The target was an F5/8 type C domain-containing protein from Percomorphaceae.

Target sequence: ILYKGDSCSVPLGMENGLIEDRRISASSVNSNWYFGAWSPFFARLNKQGAVNAWQAKYRDMKQWLQVELPDVMKITGIVTQGAKSLGKEMYVTTYTLKYSDNGIHWRDYAEDEDRPIFFGNTDNNEHVKNFIYPPIFSRFIRIIPRTWMGSITLRVELLGCNFE

Starting nanobody, numbered sequentially along the chain: QVQLQESGGGLVQAGGSLRLSCAVSGSNFIIAVTDWYRQAPGKQRELVASLDFDGDTRYADSVKGRFTITRDNAKNTVYLQMNSLKPEDTAVYYCHALVASLSNLDDVYEYWGQGTQVTVSS

Here is the predicted structure of the unmutated complex.
Amino acid sequence: ILYKGDSCSVPLGMENGLIEDRRISASSVNSNWYFGAWSPFFARLNKQGAVNAWQAKYRDMKQWLQVELPDVMKITGIVTQGAKSLGKEMYVTTYTLKYSDNGIHWRDYAEDEDRPIFFGNTDNNEHVKNFIYPPIFSRFIRIIPRTWMGSITLRVELLGCNFE
Amino acid sequence: QVQLQESGGGLVQAGGSLRLSCAVSGSNFIIAVTDWYRQAPGKQRELVASLDFDGDTRYADSVKGRFTITRDNAKNTVYLQMNSLKPEDTAVYYCHALVASLSNLDDVYEYWGQGTQVTVSS
């Protein structure tokens, strides 16, 4: 079992809904007349359905998905997934992270001049886990897609713990 | 059980315009992708324009800026507006679609129309 409370690698609440829908936001949201919106609060690991992920409206490097945690948490990992719709596979292949204490002032996750680029998905459904070392201590985190296949489309889980 | 019917082909002088239509008929379906292909005598069939469900378009380099693909979702009809036509555009134009059944949206099936002749005289 990869997730233990003692190892500070516990799912922080995307999949199980502990992180409420109102705490999940994005730079843009793609929508269409038939299925409606690929809303940010659908960006939950393993979510099923016809519209089961967040999808950005634009395909450029200015897009982000934001998660507000209930408290300041120690964030030690991230698991990403893409999606498939009408036969089209869509997923983020690389991304970077930003974090913030207040949702306004953002810092890049990097310890040197070269911001670490996380290697994401290579298909629409398999999980890809990345360790976040050193950990992020924060209430807000943004996932910033850098490269993708199809459209910018994301399901995610954050891993960590309460550090008290 | 899904059928594609092209219309709007014909003879036109170089520099002229034509608008092709492709009506998609049937029941219990949704169109994932619609395309136009063309085939000149002795040549392989080539993609001309593509329009997916999300509205993303793709064009062959030889037609960029001259051809425009659009869709009327209420009529399940796709259009190819062809402007500034050249003799090199002479071909049979085929409508092509990837269609999903409403009962299984993850699987798509391929359908072709019968083709419509476009002839551009110099």
């Amino acid at each position: 079992i990869l997730y233990k409370g003692d190892s500070c690698s516990v799912p922080l609440g995307m999949e199980n809904g502990l992180i409420e829908d109102r705490r999940i936001s994005a730079s843009s949201v793609n929508s269409n007349w038939y299925f409606g919106a690929w809303s940010p609060f659908f960006a939950r690991l393993n979510k099923q359905g016809a519209v089961n992920a967040w999808q950005a409206k634009y395909r450029d490097m200015k897009q982000w998905l934001q998660v507000e945690l209930p408290d300041v948490m120690k964030i030690t990992g991230i698991v990403t997934q893409g999606a498939k719709s009408l036969g089209k596979e869509m997923y983020v292949t690389t991304y970077t992270l930003k974090y913030s204490d207040n949702g306004i002032h953002w810092r890049d996750y990097a310890e040197d001049e070269d911001r670490p680029i996380f290697f994401g998905n290579t298909d629409n459904n398999e999980h890809v886990k990345n360790f976040i070392y050193p950990p992020i201590f924060s209430r807000f985190i943004r996932i910033i897609p850098r490269t993708w296949m199809g459209s910018i489309t994301l399901r995610v889980e954050l891993l960590g713990c309460n550090f008290e | 059980q899904v059928q594609l019917q092209e219309s709007g082909g014909g003879l036109v002088q170089a520099g002229g315009s034509l608008r092709l239509s492709c009506a998609v008929s049937g029941s219990n379906f949704i169109i994932a992708v619609t395309d136009w292909y063309r085939q000149a005598p002795g040549k392989q069939r080539e993609l001309v324009a593509s329009l997916d469900f999300d509205g993303d378009t793709r064009y062959a380099d030889s037609v960029k800026g001259r051809f425009t693909i659009t869709r009327d979702n209420a009529k399940n009809t796709v259009y190819l507006q062809m402007n500034s036509l050249k003799p090199e555009d002479t071909a049979v134009y085929y409508c092509h679609a990837l269609v999903a059944s409403l009962s299984n949206l993850d699987d798509v099936y391929e359908y072709w129309g019968q083709g419509t002749q476009v002839t551009v005289s110099s």

All structures and all effects on binding described here were computed, not measured.

Grafting Leu105 to Gln onto the starting nanobody, the first template, loosened its predicted grip on the target. This CDR3 leucine had rested against the target's Phe35 and Leu86. The glutamine design could not be placed reliably, but a polar amide was probably a poor partner for those two greasy side chains.

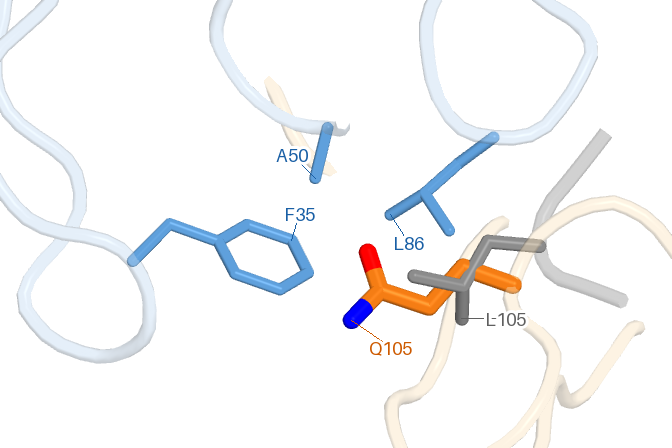
Leu105 to Gln beside target Phe35, Ala50 and Leu86, with the old side chain in gray, the new one in orange and target residues in blue. The close-ups each come from a single predicted structure, whose polar contacts are dashed; the discussion ignores those that don't recur across predictions.

With Asp52 to Tyr in CDR2, the binder was predicted to bind less readily. The aspartate had formed a salt bridge with target Lys88. No dependable pose emerged for the tyrosine, though trading a complementary charge for a bulky neutral ring was a plausible cause.

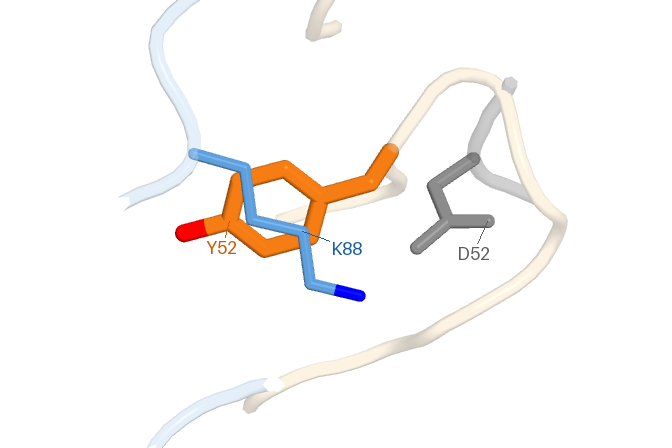
Asp52 to Tyr beside target Lys88.

Following Ser101 to Ala in CDR3, the binder was expected to bind about as tightly as the template, which stayed in place. The serine had no lasting contact with the target, so its hydroxyl presumably contributed little. The alanine's placement was uncertain.

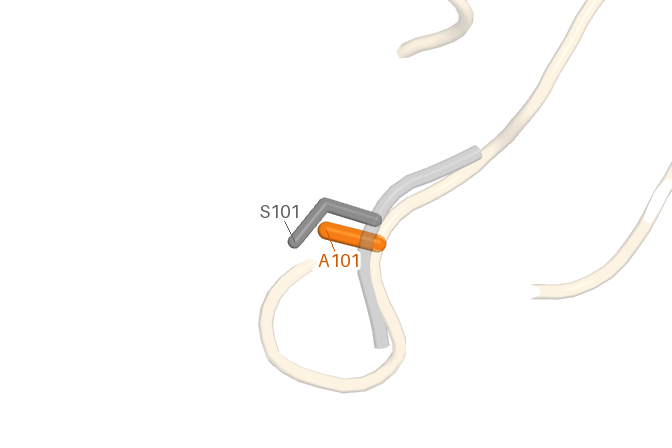
Ser101 to Ala, with no target residue near enough to draw.

A pass at Ile30 to Thr in CDR1 seemed to hurt predicted binding. The isoleucine had nestled against target Tyr34, Phe35 and Leu86. Threonine keeps the branched shape but is smaller and more polar, so it likely covered this hydrophobic patch less well, although its pose was unresolved.

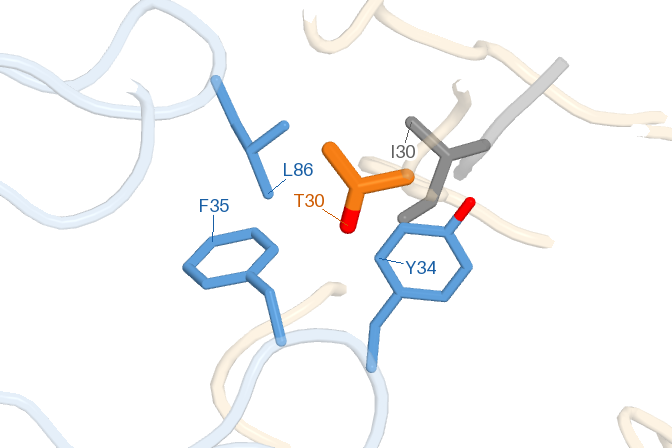
Ile30 to Thr with target Tyr34, Phe35 and Leu86.

Ile30 to Leu was computed to be favorable, and this design became the template. Leucine still met target Tyr34 and Phe35 but no longer Leu86, and the binder's Phe53 lost touch with target Phe35. Those losses did not explain the gain; perhaps an equally hydrophobic side chain that branches farther from the backbone simply sat more comfortably.

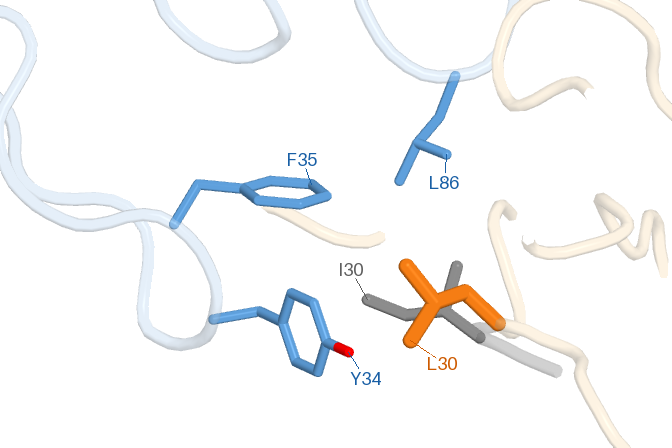
Ile30 to Leu with target Tyr34, Phe35 and Leu86.

Putting Asp56 to Trp into CDR2 left the modelled grip about the same, so the template did not change. Salt bridges to target Arg59 and Lys88 gave way to packing against Lys57, Tyr58 and Arg59. Nearby, binder Asp54 gained hydrogen bonds to target Asn32 and Trp38, and binder Phe53 recovered target Phe35. The new contacts may have roughly repaid the lost charge pairs.

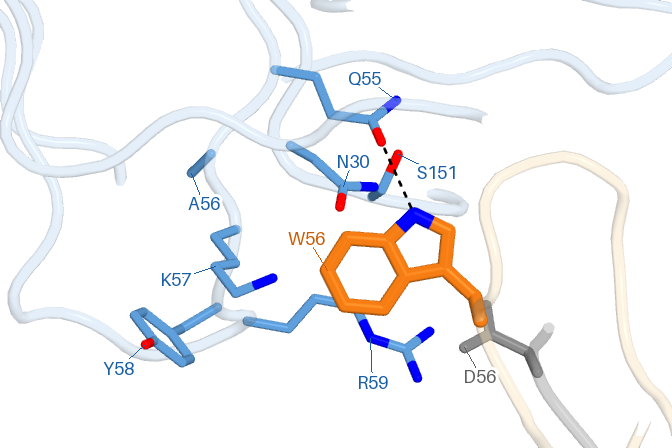
Asp56 to Trp among target Asn30, Gln55, Lys57, Tyr58, Arg59 and Ser151.

Carrying both Asp54 to Asn and Asp56 to Trp, the binder was predicted to bind more readily, and the pair joined the template. Position 54 gave up its salt bridge to target Lys88. The asparagine instead hydrogen-bonded to target Asn32, Trp38 and Ser85, made a backbone hydrogen bond with Asn30 and leaned on Trp38. The tryptophan spread over target Asn30, Gln55, Lys57, Tyr58, Arg59 and Ser151, with a hydrogen bond to Gln55. Binder Leu30, Asp52 and Phe53 added packing against target Leu86, Lys88 and Phe35, respectively, while binder Leu105 slipped off Leu86.

Since the tryptophan alone had been neutral, the asparagine appeared to make the difference, at least in its company. An amide can donate hydrogen bonds as well as accept them, which may have suited this polar site better than a carboxylate.

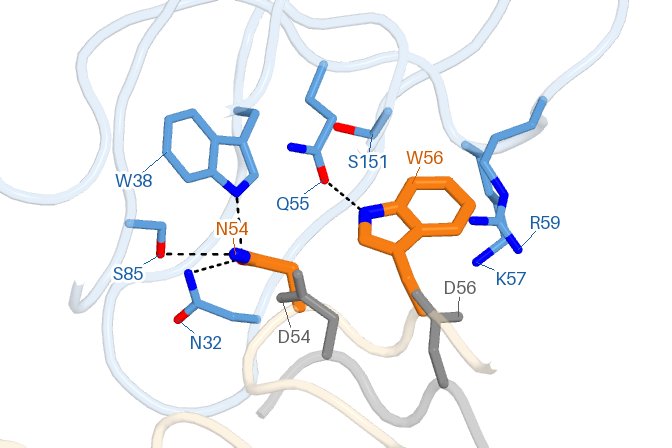
Asp54 to Asn and Asp56 to Trp with target Asn32, Trp38, Gln55, Lys57, Arg59, Ser85 and Ser151.

After Leu105 to Met, the binder was expected to bind far less tightly. In this template the leucine lay against target Phe35, and the methionine design had no trustworthy pose. Methionine is also nonpolar, so the result suggested that leucine's compact, branched shape mattered too.

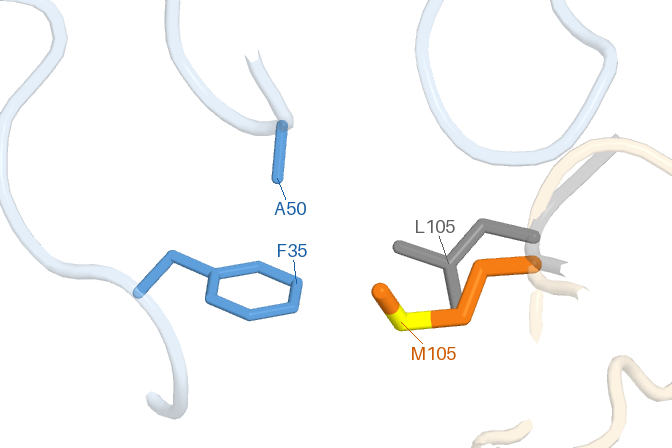
Leu105 to Met near target Phe35 and Ala50.

Trying Phe53 to Tyr together with Asn54 to Tyr appeared to hurt computed binding badly. The phenylalanine had been surrounded by target Asn32, Trp33, Tyr34, Phe35 and Leu86, and the asparagine had held its hydrogen-bond network next door. Two larger side chains may have crowded the site, but the pose was uncertain and neither substitution could be blamed alone.

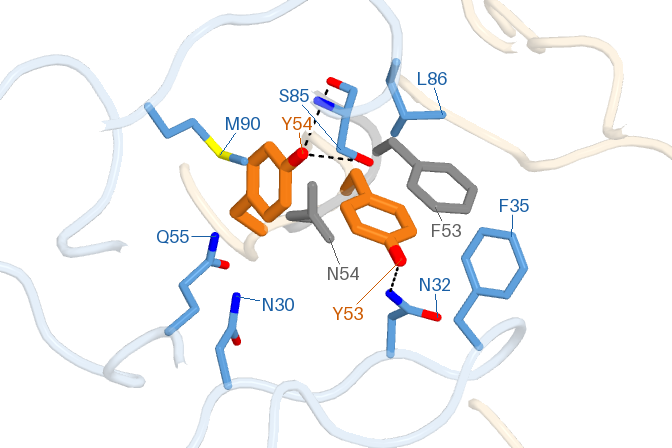
Phe53 to Tyr and Asn54 to Tyr among target Asn30, Asn32, Phe35, Gln55, Ser85, Leu86 and Met90.

Asp106 to Leu in CDR3 was predicted to be strongly unfavorable. The aspartate had only grazed target Lys84, and the new design could not be docked convincingly. So light a contact hardly explained the loss, though attraction to the lysine or an effect on loop shape could have mattered.

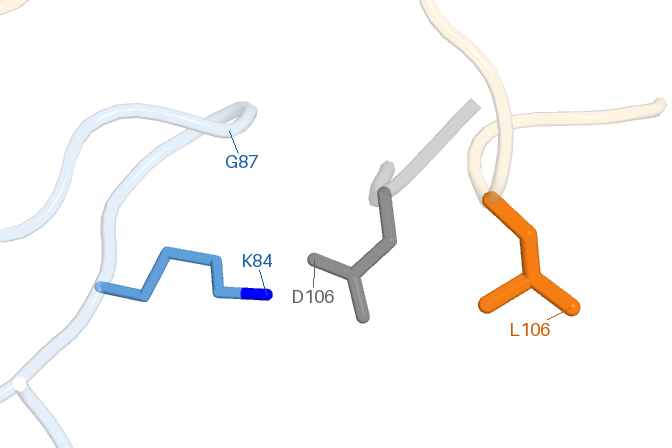
Asp106 to Leu, laid onto the earlier design's pose, near target Lys84 and Gly87.

Grafting Arg58 to Asp onto the template greatly improved its predicted grip, and the substitution was carried forward. This CDR2 arginine had made no stable contact, whereas the aspartate formed a salt bridge with target Arg59. Binder Leu105 also regained target Leu86. Reversing the charge probably turned repulsion between two arginines into attraction, which is a good reason to check the charges of seemingly idle residues near an interface.

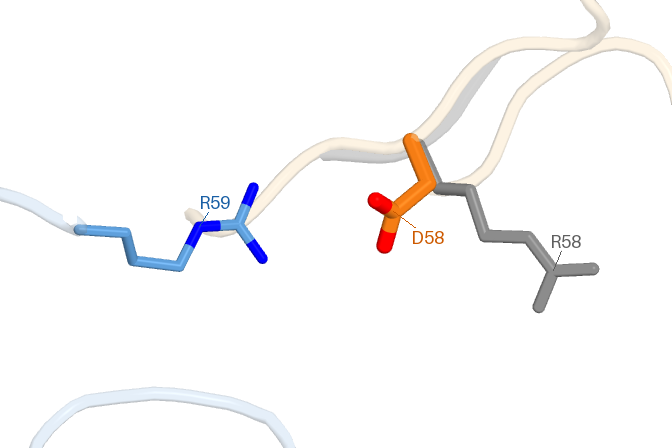
Arg58 to Asp beside target Arg59.

With Leu30 to Met and Phe53 to Leu, the modelled binder engaged the target much less readily. The methionine kept target Tyr34, Phe35 and Leu86 but lost Trp33, which Leu30 reached in this template. Leu53 kept target Asn32, Tyr34 and Leu86, lost Phe35, and exchanged packing on Trp33 for a hydrogen bond between backbones. Binder Asn73 also lost its hydrogen bond to Trp33, and binder Ala100 and Leu105 came away from target Leu86 and Phe35, respectively. The hydrophobic cluster seemed to loosen as a whole, though the two substitutions' shares could not be separated.

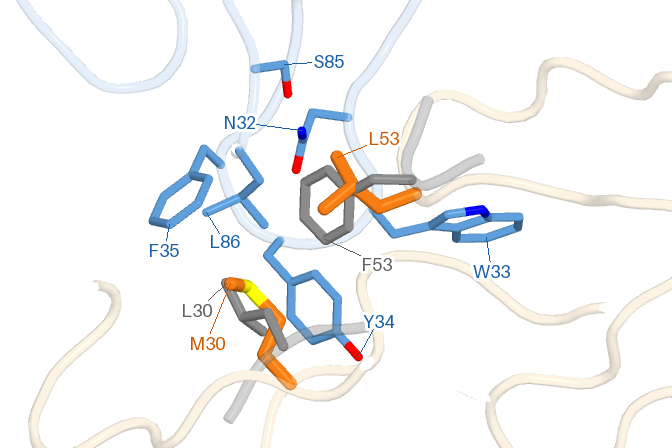
Leu30 to Met and Phe53 to Leu with target Asn32, Trp33, Tyr34, Phe35, Ser85 and Leu86.

Following Asp52 to Val and Trp56 to Tyr, binding was expected to be far weaker. Valine could not replace the aspartate's salt bridge to target Lys88, and tyrosine offered a smaller ring to the surface around target Lys57 and Tyr58. Either or both could have been responsible, and there was no reliable pose to consult.

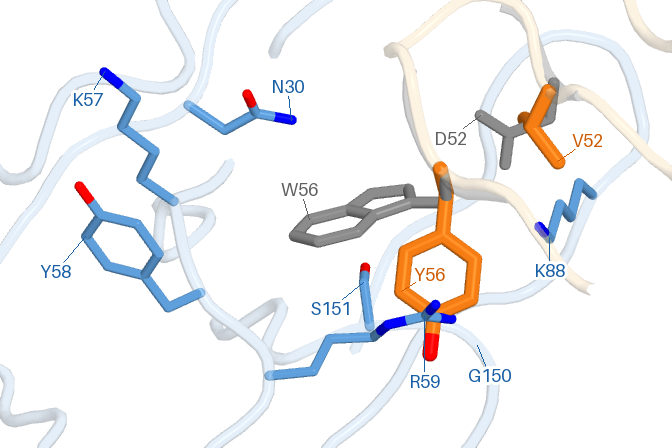
Asp52 to Val and Trp56 to Tyr, laid onto the earlier design's pose, near target Asn30, Lys57, Tyr58, Arg59 and Lys88.

A check of Leu105 to Lys showed a large drop in predicted binding. The leucine had touched target Phe35 and Leu86, while the lysine lay along Tyr34 and Phe35. Binder Leu30 and Phe53 both lost Phe35, binder Val108 picked up Leu86, and binder Asn54 changed how it hydrogen-bonded to target Asn30. A charge at the edge of the hydrophobic patch likely disturbed the neighboring packing.

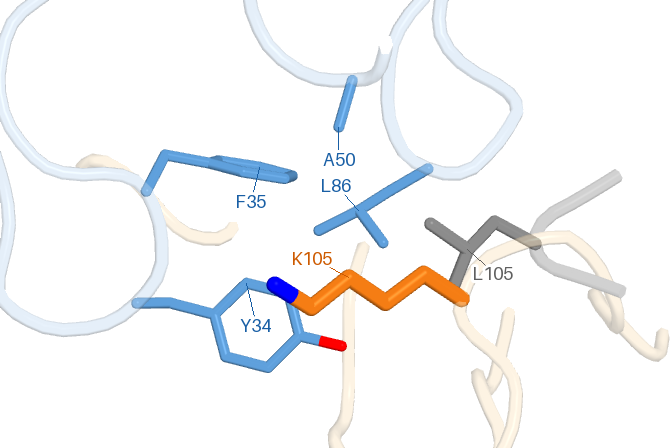
Leu105 to Lys with target Tyr34, Phe35, Ala50 and Leu86.

Ile31 to Leu in CDR1 came out as highly unfavorable in the predictions. The isoleucine had just brushed target Leu86, the leucine made no consistent contact, and binder Trp56 lost target Asn30. These small changes did not account for the size of the effect, so the isoleucine may have been supporting the binder's own loops.

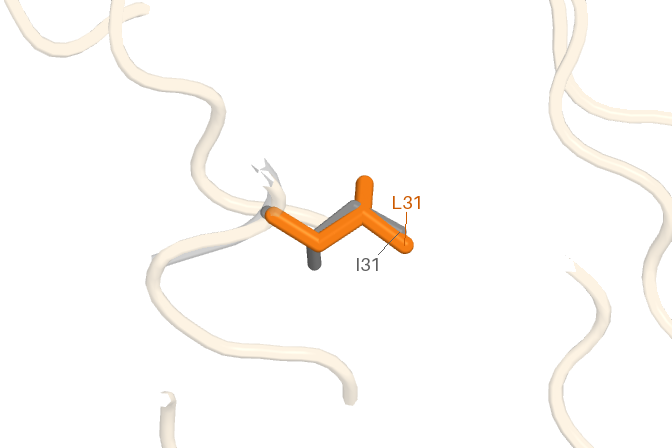
Ile31 to Leu, with no target residue within drawing range.

Reverting Trp56 to Asp greatly loosened the computed grip. It removed the broad ring contact and the hydrogen bond to target Gln55, and the aspartate found no settled pose. These two residues had performed about equally earlier, so context evidently mattered. With Asn54 and Asp58 now in the binder, another acid may have been redundant or repelled by its neighbors.

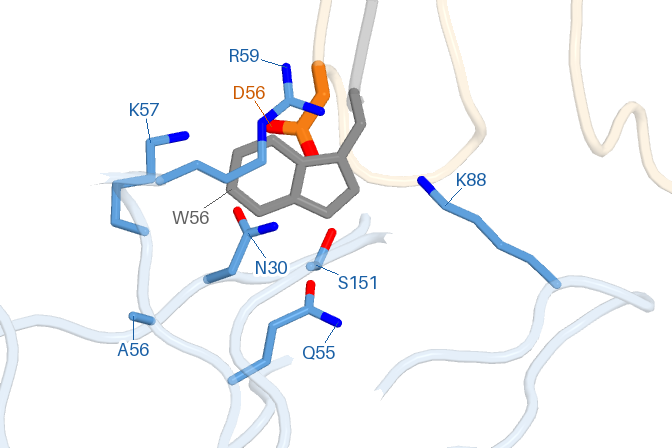
Trp56 to Asp among target Asn30, Gln55, Lys57, Arg59, Lys88 and Ser151.

The best design overall combined Ile30 to Leu, Asp54 to Asn, Asp56 to Trp and Arg58 to Asp. It was predicted to bind far better than the starting nanobody, with a confidently modelled interface.

Final sequence: QVQLQESGGGLVQAGGSLRLSCAVSGSNFLIAVTDWYRQAPGKQRELVASLDFNGWTDYADSVKGRFTITRDNAKNTVYLQMNSLKPEDTAVYYCHALVASLSNLDDVYEYWGQGTQVTVSS

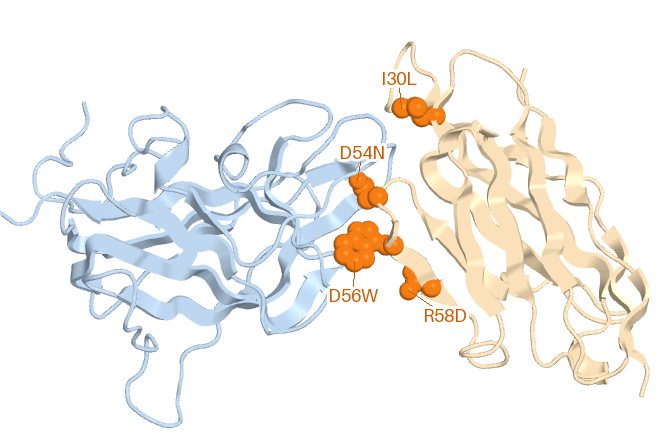
The final complex, with the target in pale blue, the binder in pale orange and the side chains that differ from the start as orange spheres.

The predictions favored a binder that covered the target's Trp33, Tyr34, Phe35 and Leu86 with well-fitted nonpolar side chains: leucine at 30 and 105, and phenylalanine at 53. Beside that patch, they favored an amide at 54 to hydrogen-bond with target Asn32, Trp38 and Ser85, paired with a broad tryptophan ring at 56. Aspartates at binder positions 52, 58 and 106 completed the final model, forming salt bridges with target Lys88, Arg59 and Lys84, respectively.

The predictions disfavored polar or charged residues against the hydrophobic patch, a positive charge at 58, and the loss of those aspartates. Paired substitutions that included Phe53 also fared poorly. Even methionine at 105 or leucine in place of Ile31 cost a great deal of predicted binding, so shape appeared to count along with chemical class.